Biochemist: The target is a putative pre-16S rRNA nuclease from bacteria, and the chemical problem is a mixed surface. A β-strand with an exposed backbone and greasy side chains lies beside helices rich in arginine and lysine, with a few acids, a tyrosine and a histidine scattered among them. A binder has to satisfy the strand, the positive charges and the acids at once. Ours is a nanobody. Both chains are numbered sequentially, not by an antibody scheme.
Target sequence: MPRVLAIDYGDRHLGLALSDLLEITAQPFGTYTLKASQEENRKFFSDLVKEKKIEEIILGLPIRMDGTEGSRAELTRKFARWLEEATGQKVILWDERLTTKEALKRLDSFKGSFREKKAREDEQAAVIILETYLEKKRYHADRSEENS
Starting nanobody, the first baseline: QVQLVETGGGLVQAGGSLRLSCAASGRSLSLYPVAWFRQAPGTEREFVALIMHAGDTEYADSVKGRFVISRDNDKNMAYLQMNSLKSEDTAIYYCGAALAISVSDIPKPSGYDYWGQGTQVTVSS

Predicted starting complex, target first:
């Protein structure tokens, strides 16, 4: 079964998560910092898609309640279009209210530096995006019991 | 599983306004991206506007600044406010909903899983 990749899109620091081959669990997959060279970024994602057999990518729209979500959402959609061109895979837009709040809750006992905690937050946000997507996908698949 | 019904169409003079409504039943509309499309005779169904379930929007260039898409999740409704109407806006308007929408599929009817029956908008000069 192909894998699903979820990306928490920030400034230049991306949190990553991958599904297992059965699309049951979402697993953290670290972070990636966008390079100045778009050719390096293209190679990273195209190689990742091939190596992990990714056929679906979920990209979180950064929804902030501070009045700047419009321009960040636009930048995220621009990144999604580039990513589809770079990988040849569909990029599903995911609206992620409160995902950051849940990620912080999961990391409440973490004792590392501020930078280490921030990297974990981005990664956990990607995990939550992917978990929520897989749950939604299963819910709709189960409700489609009439396959004739 | 979600049923969509459009209302609010009709005859309107050029320069006028209409507000279309898309009522959902069966499931909460808050789970879905919602879009409006339109189809004039002899043409393909054309993208008008999209609203994501938490409120981010996208518009076709031909309607930017004149049309406003919105949603009211408490009422299980989506809306299209159409202002400064022109004769080329005459069409059947459809609301559609997607389980998940890719960025490249936003303007494509094939990106949407559920459709209403449509409501006619006629703009007279």
């Amino acid at each position: 079964m192909p894998r699903v990749l979820a990306i928490d899109y920030g400034d230049r620091h991306l949190g990553l998560a991958l599904s297992d081959l059965l699309e049951i669990t979402a697993q953290p997959f670290g972070t990636y910092t966008l390079k100045a060279s778009q050719e390096e970024n293209r190679k990273f994602f195209s190689d990742l898609v091939k190596e992990k057999k990714i056929e679906e990518i979920i990209l979180g729209l950064p929804i902030r309640m501070d009045g700047t979500e419009g321009s960040r959402a636009e930048l995220t959609r621009k990144f999604a279009r580039w990513l589809e061109e770079a990988t040849g895979q569909k990029v599903i837009l995911w609206d992620e209210r409160l995902t950051t709040k849940e990620a912080l809750k999961r990391l409440d006992s973490f004792k590392g530096s501020f930078r280490e905690k921030k990297a974990r937050e981005d990664e956990q946000a990607a995990v939550i995006i992917l978990e929520t997507y897989l749950e939604k996908k299963r819910y709709h698949a189960d409700r489609s019991e009439e396959n004739s | 599983q979600v049923q969509l019904v459009e209302t609010g169409g009709g005859l309107v003079q050029a320069g006028g306004s209409l507000r279309l409504s898309c009522a959902a039943s069966g499931r909460s509309l808050s789970l879905y991206p919602v879009a409006w499309f339109r189809q004039a005779p002899g043409t393909e169904r054309e993208f008008v506007a999209l609203i994501m379930h938490a409120g981010d929007t996208e518009y076709a260039d031909s309607v930017k600044g004149r049309f406003v898409i919105s949603r009211d999740n408490d009422k299980n409704m989506a809306y299209l406010q159409m202002n400064s109407l022109k004769s080329e806006d005459t069409a059947i308007y459809y609301c559609g909903a997607a389980l998940a929408i890719s960025v490249s599929d936003i303007p494509k009817p094939s990106g949407y899983d559920y459709w209403g029956q449509g409501t006619q908008v006629t703009v007279s000069s």

Structural biologist: In the starting model, CDR3 lies along the target's strand. Binder I101 and V103 pair through their backbones with target L93 and V91, and binder D105 forms a salt bridge with target K90. In CDR2, binder D56 and E58 reach target R77. CDR1 sits near target K136, H140 and R143. Every structure and every outcome we discuss is a model's prediction; no experiment has tested any of it, so real binding remains unknown.

Biochemist: Take three changes together: R27→F in CDR1, with H53→F and A54→M in CDR2. What happens?

Structural biologist: This variant is a much poorer predicted binder, so the baseline stands. R27 lay against target Y139 and R143, and F27 has no lasting contact. F53 gains target W94 while keeping D95, and M54 holds the same contacts as A54. The lost CDR1 contacts may matter, but the three changes can't be separated.

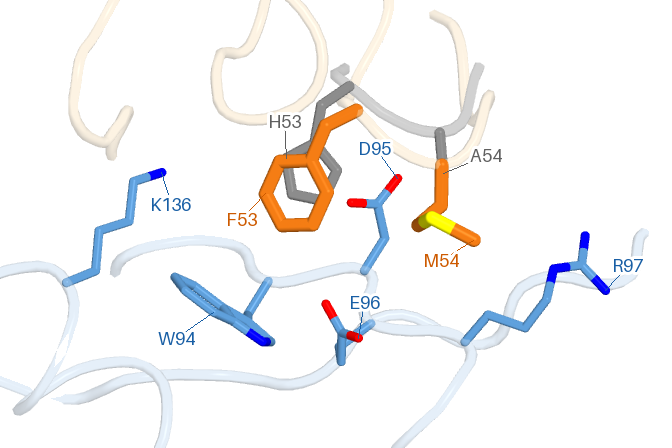
Close-up of H53→F and A54→M, with the old side chains gray, the new ones orange, and target residues W94, D95, E96, R97 and K136 blue. Each close-up shows one of several predicted models, with close polar atoms joined by dashes; the discussion ignores those that don't recur across predictions.

Biochemist: Now H53→Q in CDR2 with L99→F in CDR3, on the original baseline.

Structural biologist: The pair is a better predicted binder, and both changes carry forward. L99 touched target H140; F99 also covers Y133, K136 and K137, and its backbone hydrogen bond to K136 remains. Q53 makes only marginal contact with D95 and K136. A larger aromatic surface among those side chains is a plausible reason, though the pair doesn't isolate it.

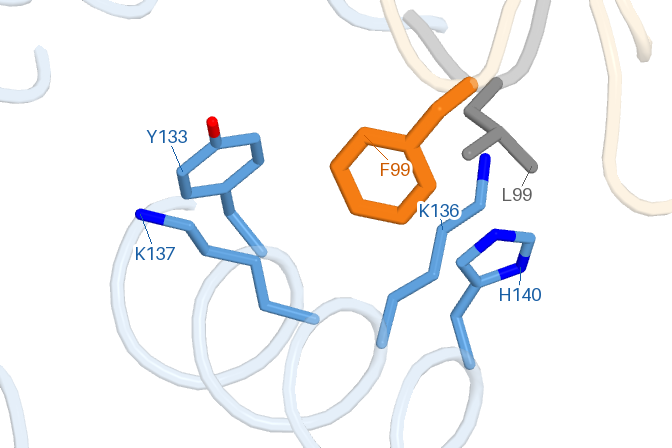
Close-up of L99→F, with target residues Y133, K136, K137 and H140.

Biochemist: G26→N, alone, at the start of CDR1?

Structural biologist: No real change is predicted, and the baseline keeps G26. Neither the glycine nor the asparagine has a lasting contact with the target, which fits the flat result.

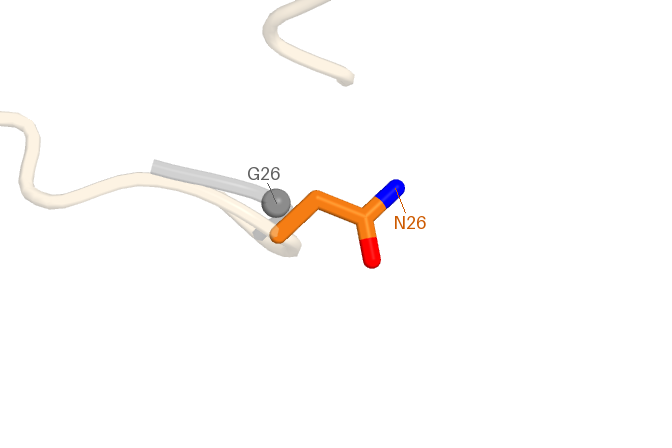
Close-up of G26→N, with the old binder laid onto the new pose and no target residue near enough to be drawn.

Biochemist: What about F99→S, a single change in CDR3?

Structural biologist: It is a poorer predicted binder, so F99 stays. S99 keeps the backbone hydrogen bond to target K136 but gives up the side-chain contacts with Y133, K136, K137 and H140. The likely cost is that aromatic surface, since serine is small and polar. A regained salt bridge from binder E58 to target R81 doesn't make up for it.

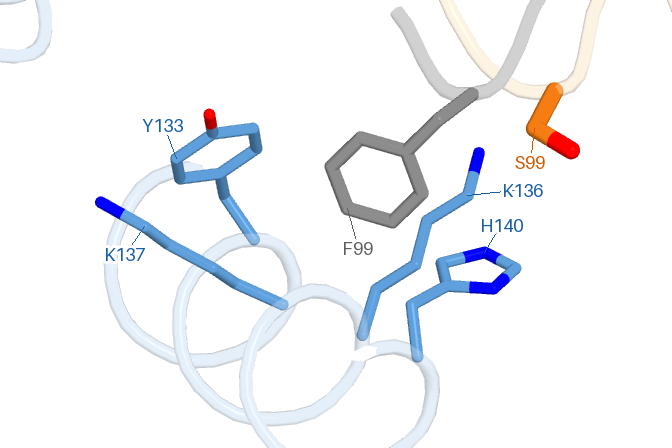
Close-up of F99→S, with target residues Y133, K136, K137 and H140.

Biochemist: Two CDR3 changes next: S104→G and Y114→V.

Structural biologist: A large predicted loss, and neither is kept. The S104 side chain hydrogen-bonds to target E84; G104 can offer only its backbone. Y114 had a hydrogen bond to target H140, and V114 has no steady contact. Both changes remove a polar side-chain group, which may be the problem, but their shares are unknown.

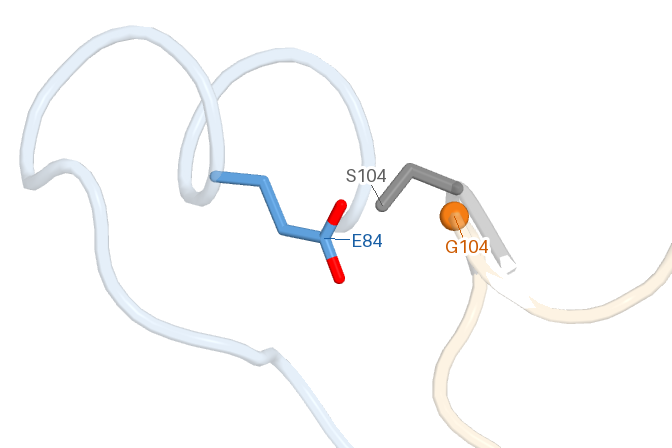
Close-up of S104→G, with target residue E84.

Biochemist: Then G26→Y in CDR1 with I106→W in CDR3.

Structural biologist: This variant is predicted to bind far less well, and the baseline is unchanged. Y26 finds no target contact, and W106 loses the slight touch that I106 had on target R77 and L93. Binder M52 also comes away from target L61. These small differences don't explain so large a drop.

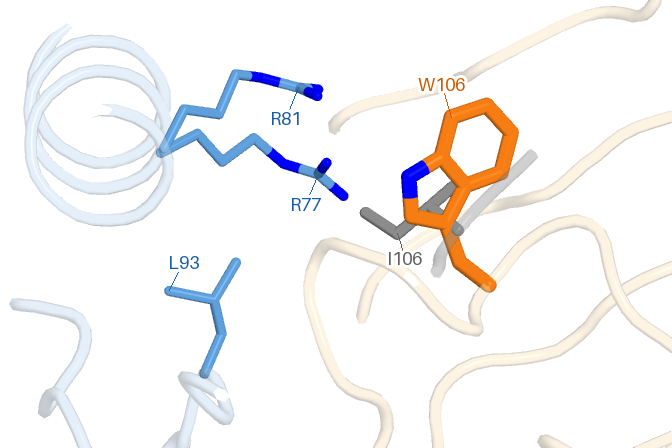
Close-up of I106→W, with target residues R77, R81 and L93.

Biochemist: L31→Y in CDR1 together with S104→H in CDR3?

Structural biologist: Much poorer, by prediction, so both original residues remain. Y31 keeps the backbone hydrogen bond to target K136. H104 still rests against target E84 but no longer hydrogen-bonds to it. That lost bond could contribute, though the paired changes leave the cause open.

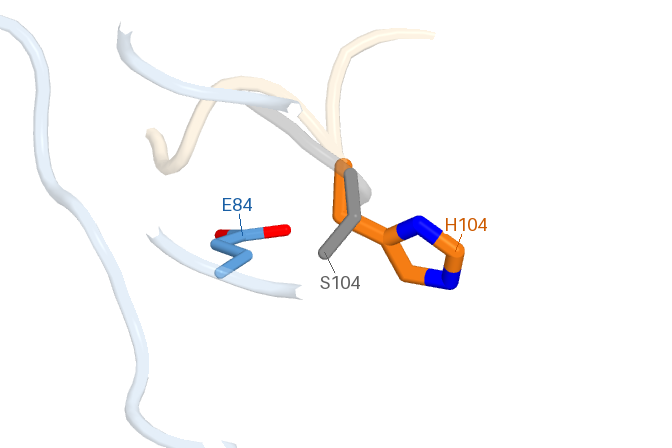
Close-up of S104→H, with target residue E84.

Biochemist: S104→T is a gentler test: one added methyl group, and the hydroxyl is kept.

Structural biologist: Even so, the predicted loss is large, and S104 stays. T104 keeps the hydrogen bond to target E84 and adds packing against it, while binder R27 gains contact with target Y139. The contacts, then, don't account for the result. The extra bulk may be poorly tolerated, but that is only an inference.

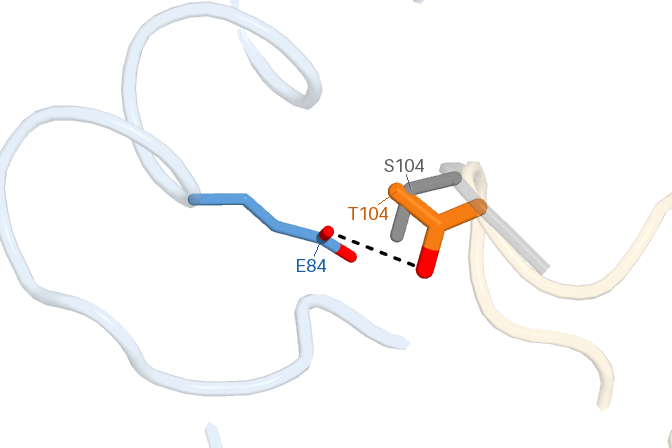
Close-up of S104→T, with target residue E84.

Biochemist: S102 sits next to a lysine, target K90. Does S102→E, alone, exploit that charge?

Structural biologist: Not in the model: it is a far poorer predicted binder, and the baseline keeps S102. The serine rests against K90, but the glutamate variant has no reliable predicted pose, so its contacts can't be read. Opposite charge alone evidently doesn't secure a good prediction here; the larger side chain may fit badly.

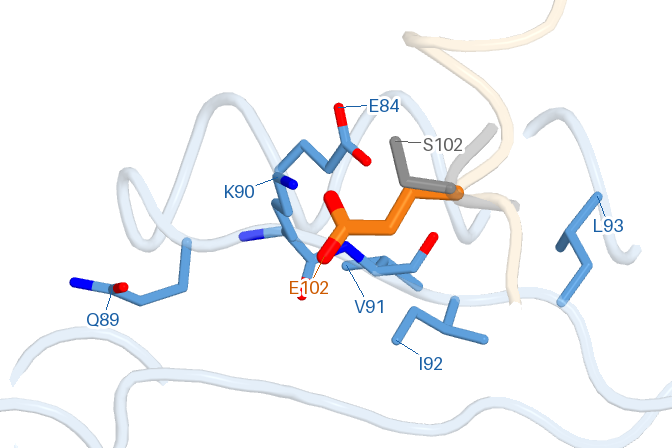
Close-up of S102→E, with the variant laid onto the earlier design's pose and target residues E84, Q89, K90, V91, I92 and L93.

Biochemist: Consider A100→S and S104→V, both in CDR3.

Structural biologist: The pair brings a large predicted loss and is dropped. In the baseline, A100 packs against target I92 and S104 hydrogen-bonds to E84. The variant's placement is too uncertain to compare. Valine can't make serine's side-chain hydrogen bond, a possible factor, but A100→S may also contribute.

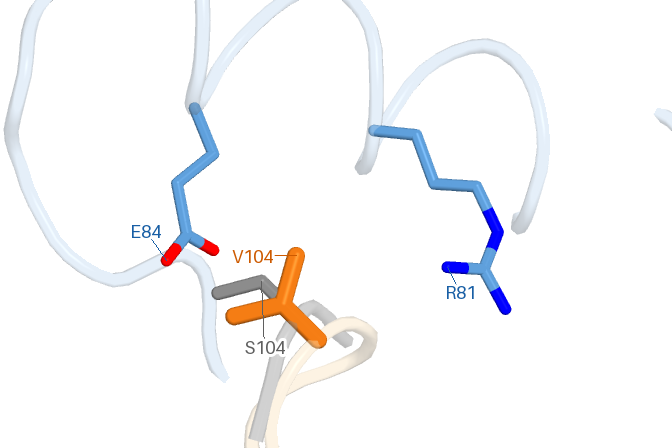
Close-up of S104→V, with target residues R81 and E84.

Biochemist: Three changes across two loops: R27→A and S28→H in CDR1, G55→E in CDR2.

Structural biologist: Together they make a poorer predicted binder, and none is adopted. R27 had a hydrogen bond to target H140 and packed on R143; A27 has neither, and H28 adds nothing. E55 does gain a salt bridge with target R97. That new charge pair apparently doesn't offset the rest, though the blame can't be divided.

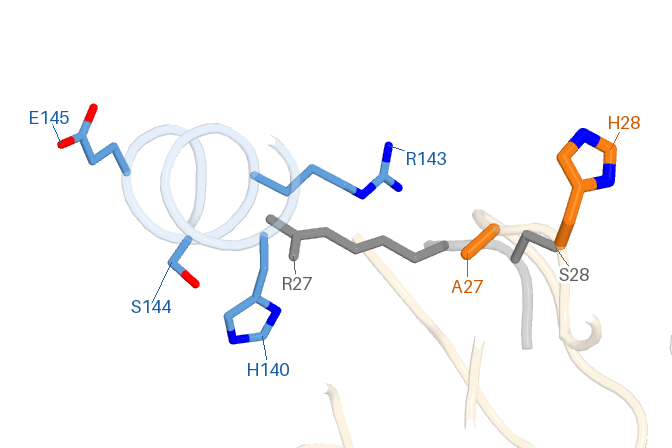
Close-up of R27→A and S28→H, with target residues H140, R143, S144 and E145.

Biochemist: R27→H in CDR1, with S102→L and D105→R in CDR3?

Structural biologist: This one is a much poorer predicted binder, and the baseline holds. It, too, lacks a trustworthy pose. What is at stake is clear from the baseline: R27 at target H140 and R143, S102 against K90, and the D105 salt bridge with K90. R105 would set positive against positive, a likely handicap, but it isn't isolated.

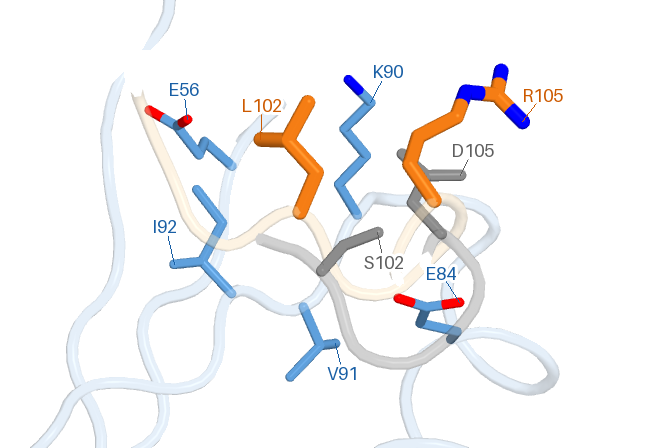
Close-up of S102→L and D105→R, with the variant laid onto the earlier design's pose and target residues E56, E84, K90, V91 and I92.

Biochemist: Back to CDR1, with G26→F and Y32→F.

Structural biologist: A predicted loss, so G26 and Y32 remain. F26 touches nothing on the target. Y32 only grazed target H140, and F32 has no lasting contact. Binder R27 also loses its hydrogen bond to H140. Weaker polar contact around that histidine may explain the result, but the two changes are tied together.

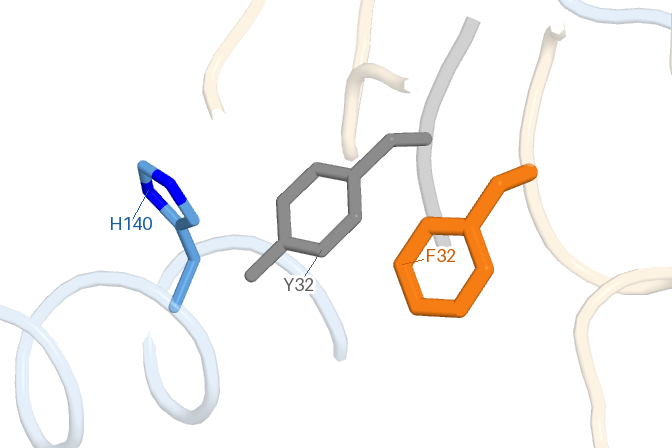
Close-up of Y32→F, with target residue H140.

Biochemist: D56→S, alone in CDR2, removes a negative charge that faces target R77.

Structural biologist: It is a better predicted binder, and S56 joins the baseline. The salt bridge with R77 goes, but S56 hydrogen-bonds to target D95 through both its backbone and its side chain. A neutral hydroxyl probably suits the neighborhood of an acid better than another acid does. Binder E58 still pairs with R77.

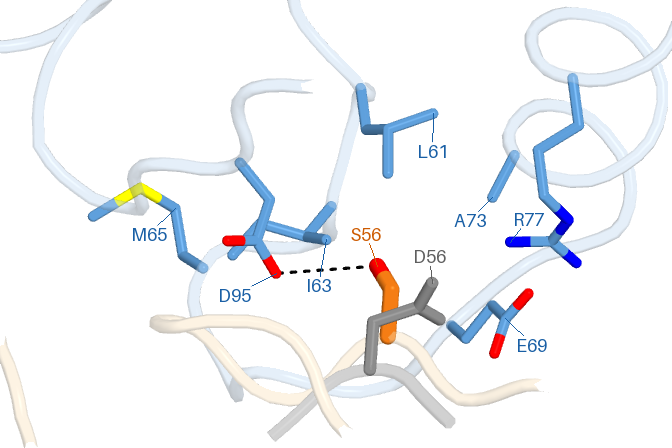
Close-up of D56→S, with target residues L61, I63, M65, E69, A73, R77 and D95.

Biochemist: With S56 in place, try Q53→N and Y114→F.

Structural biologist: The prediction is essentially level, and the baseline keeps Q53 and Y114. N53 retains the backbone hydrogen bond to target D95, as expected for a bond that doesn't use the side chain. F114 packs more firmly on target H140, while Y32 loses its packing there. One contact seems to replace the other.

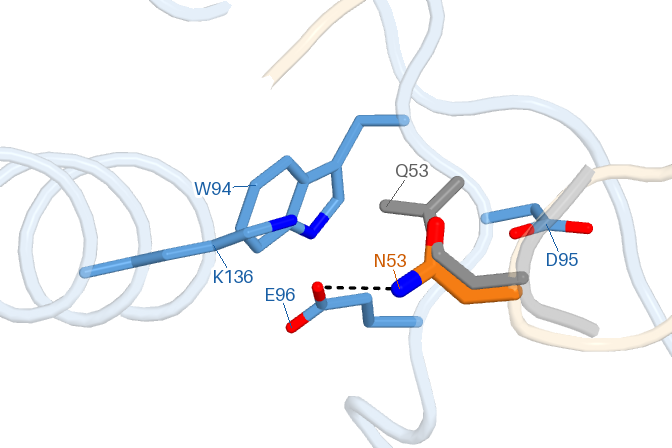
Close-up of Q53→N, with target residues W94, D95, E96 and K136.

Biochemist: M52→R and A54→G in CDR2, plus D113→E in CDR3?

Structural biologist: The trio is a better predicted binder, and all three are carried forward. R52 still packs on target L93 and D95, despite lying near the like-charged R77. G54 keeps its backbone hydrogen bond to D95 but loses packing on D95 and R97. E113 gains a hydrogen bond to target H140. Some backbone bonds in CDR1 and CDR3 disappear, so the gain has no single clear source.

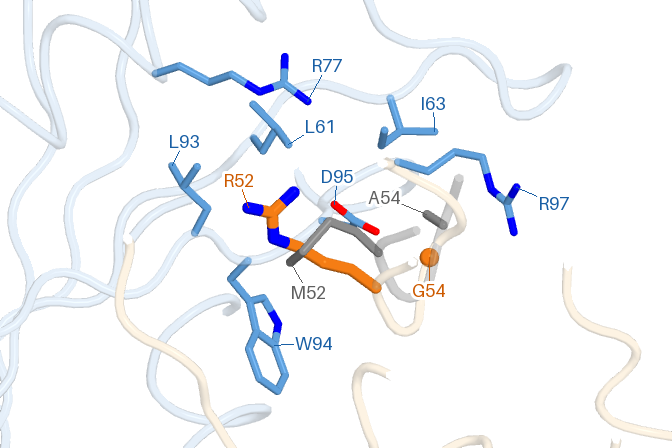
Close-up of M52→R and A54→G, with target residues L61, I63, R77, L93, W94, D95 and R97.

Biochemist: On that baseline, E58→Q in CDR2 and F99→T in CDR3.

Structural biologist: A large predicted loss; both changes are rejected. E58 forms a salt bridge with target R77, and F99 covers Y133, K136, K137 and H140. The variant has no dependable pose, but glutamine lacks the charge for that bridge and threonine lacks the aromatic ring. Either or both may be responsible.

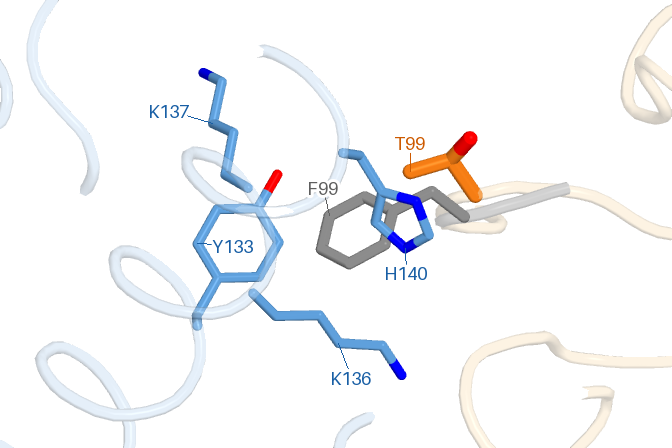
Close-up of F99→T, with target residues Y133, K136, K137 and H140.

Biochemist: Where does that leave the design?

Structural biologist: The best design is the baseline with M52→R, H53→Q, A54→G, D56→S, L99→F and D113→E. It is a far better predicted binder than the starting nanobody.
Final nanobody: QVQLVETGGGLVQAGGSLRLSCAASGRSLSLYPVAWFRQAPGTEREFVALIRQGGSTEYADSVKGRFVISRDNDKNMAYLQMNSLKSEDTAIYYCGAAFAISVSDIPKPSGYEYWGQGTQVTVSS

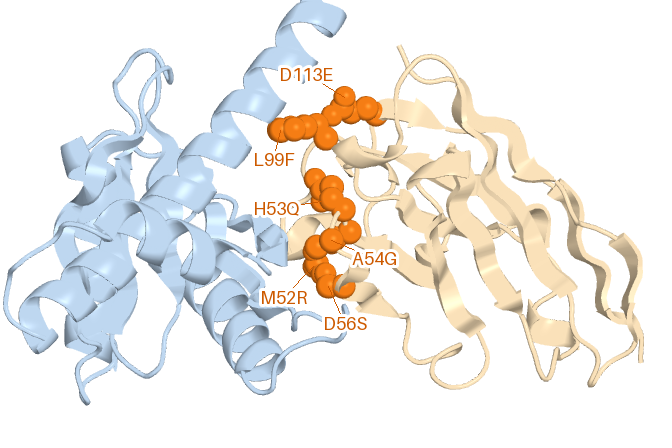
The whole final complex, with the target pale blue, the binder pale orange, and the side chains that differ from the start shown as orange spheres.

Biochemist: So what does this target want from a binder?

Structural biologist: The predictions favor an aromatic at 99, against target Y133, K136, K137 and H140; serine there is poorer on its own. They favor serine at 104, facing E84: threonine alone loses heavily, and glycine, histidine and valine lose in combinations. At 102, a small serine beside K90 is preferred to glutamate. At 56, a neutral serine near D95 is preferred to aspartate.

Other lessons are less certain. Keeping acids at 58 and 105, opposite R77 and K90, and arginine at 27, near H140 and R143, is sensible, but their replacements were tried only in combinations. R52, G54 and E113 are supported only as a set. The backbone pairing of V103 with target V91 persists in the final model, though no change tests V103 itself.

Avoid adding bulk or charge at 102 merely because a lysine is near, and avoid placing a positive charge opposite K90. Don't just count contacts, either: the E58 salt bridge with R81 returns in several poorer variants. Here, the predictions favor side chains that suit their immediate surroundings over extra contacts gained elsewhere.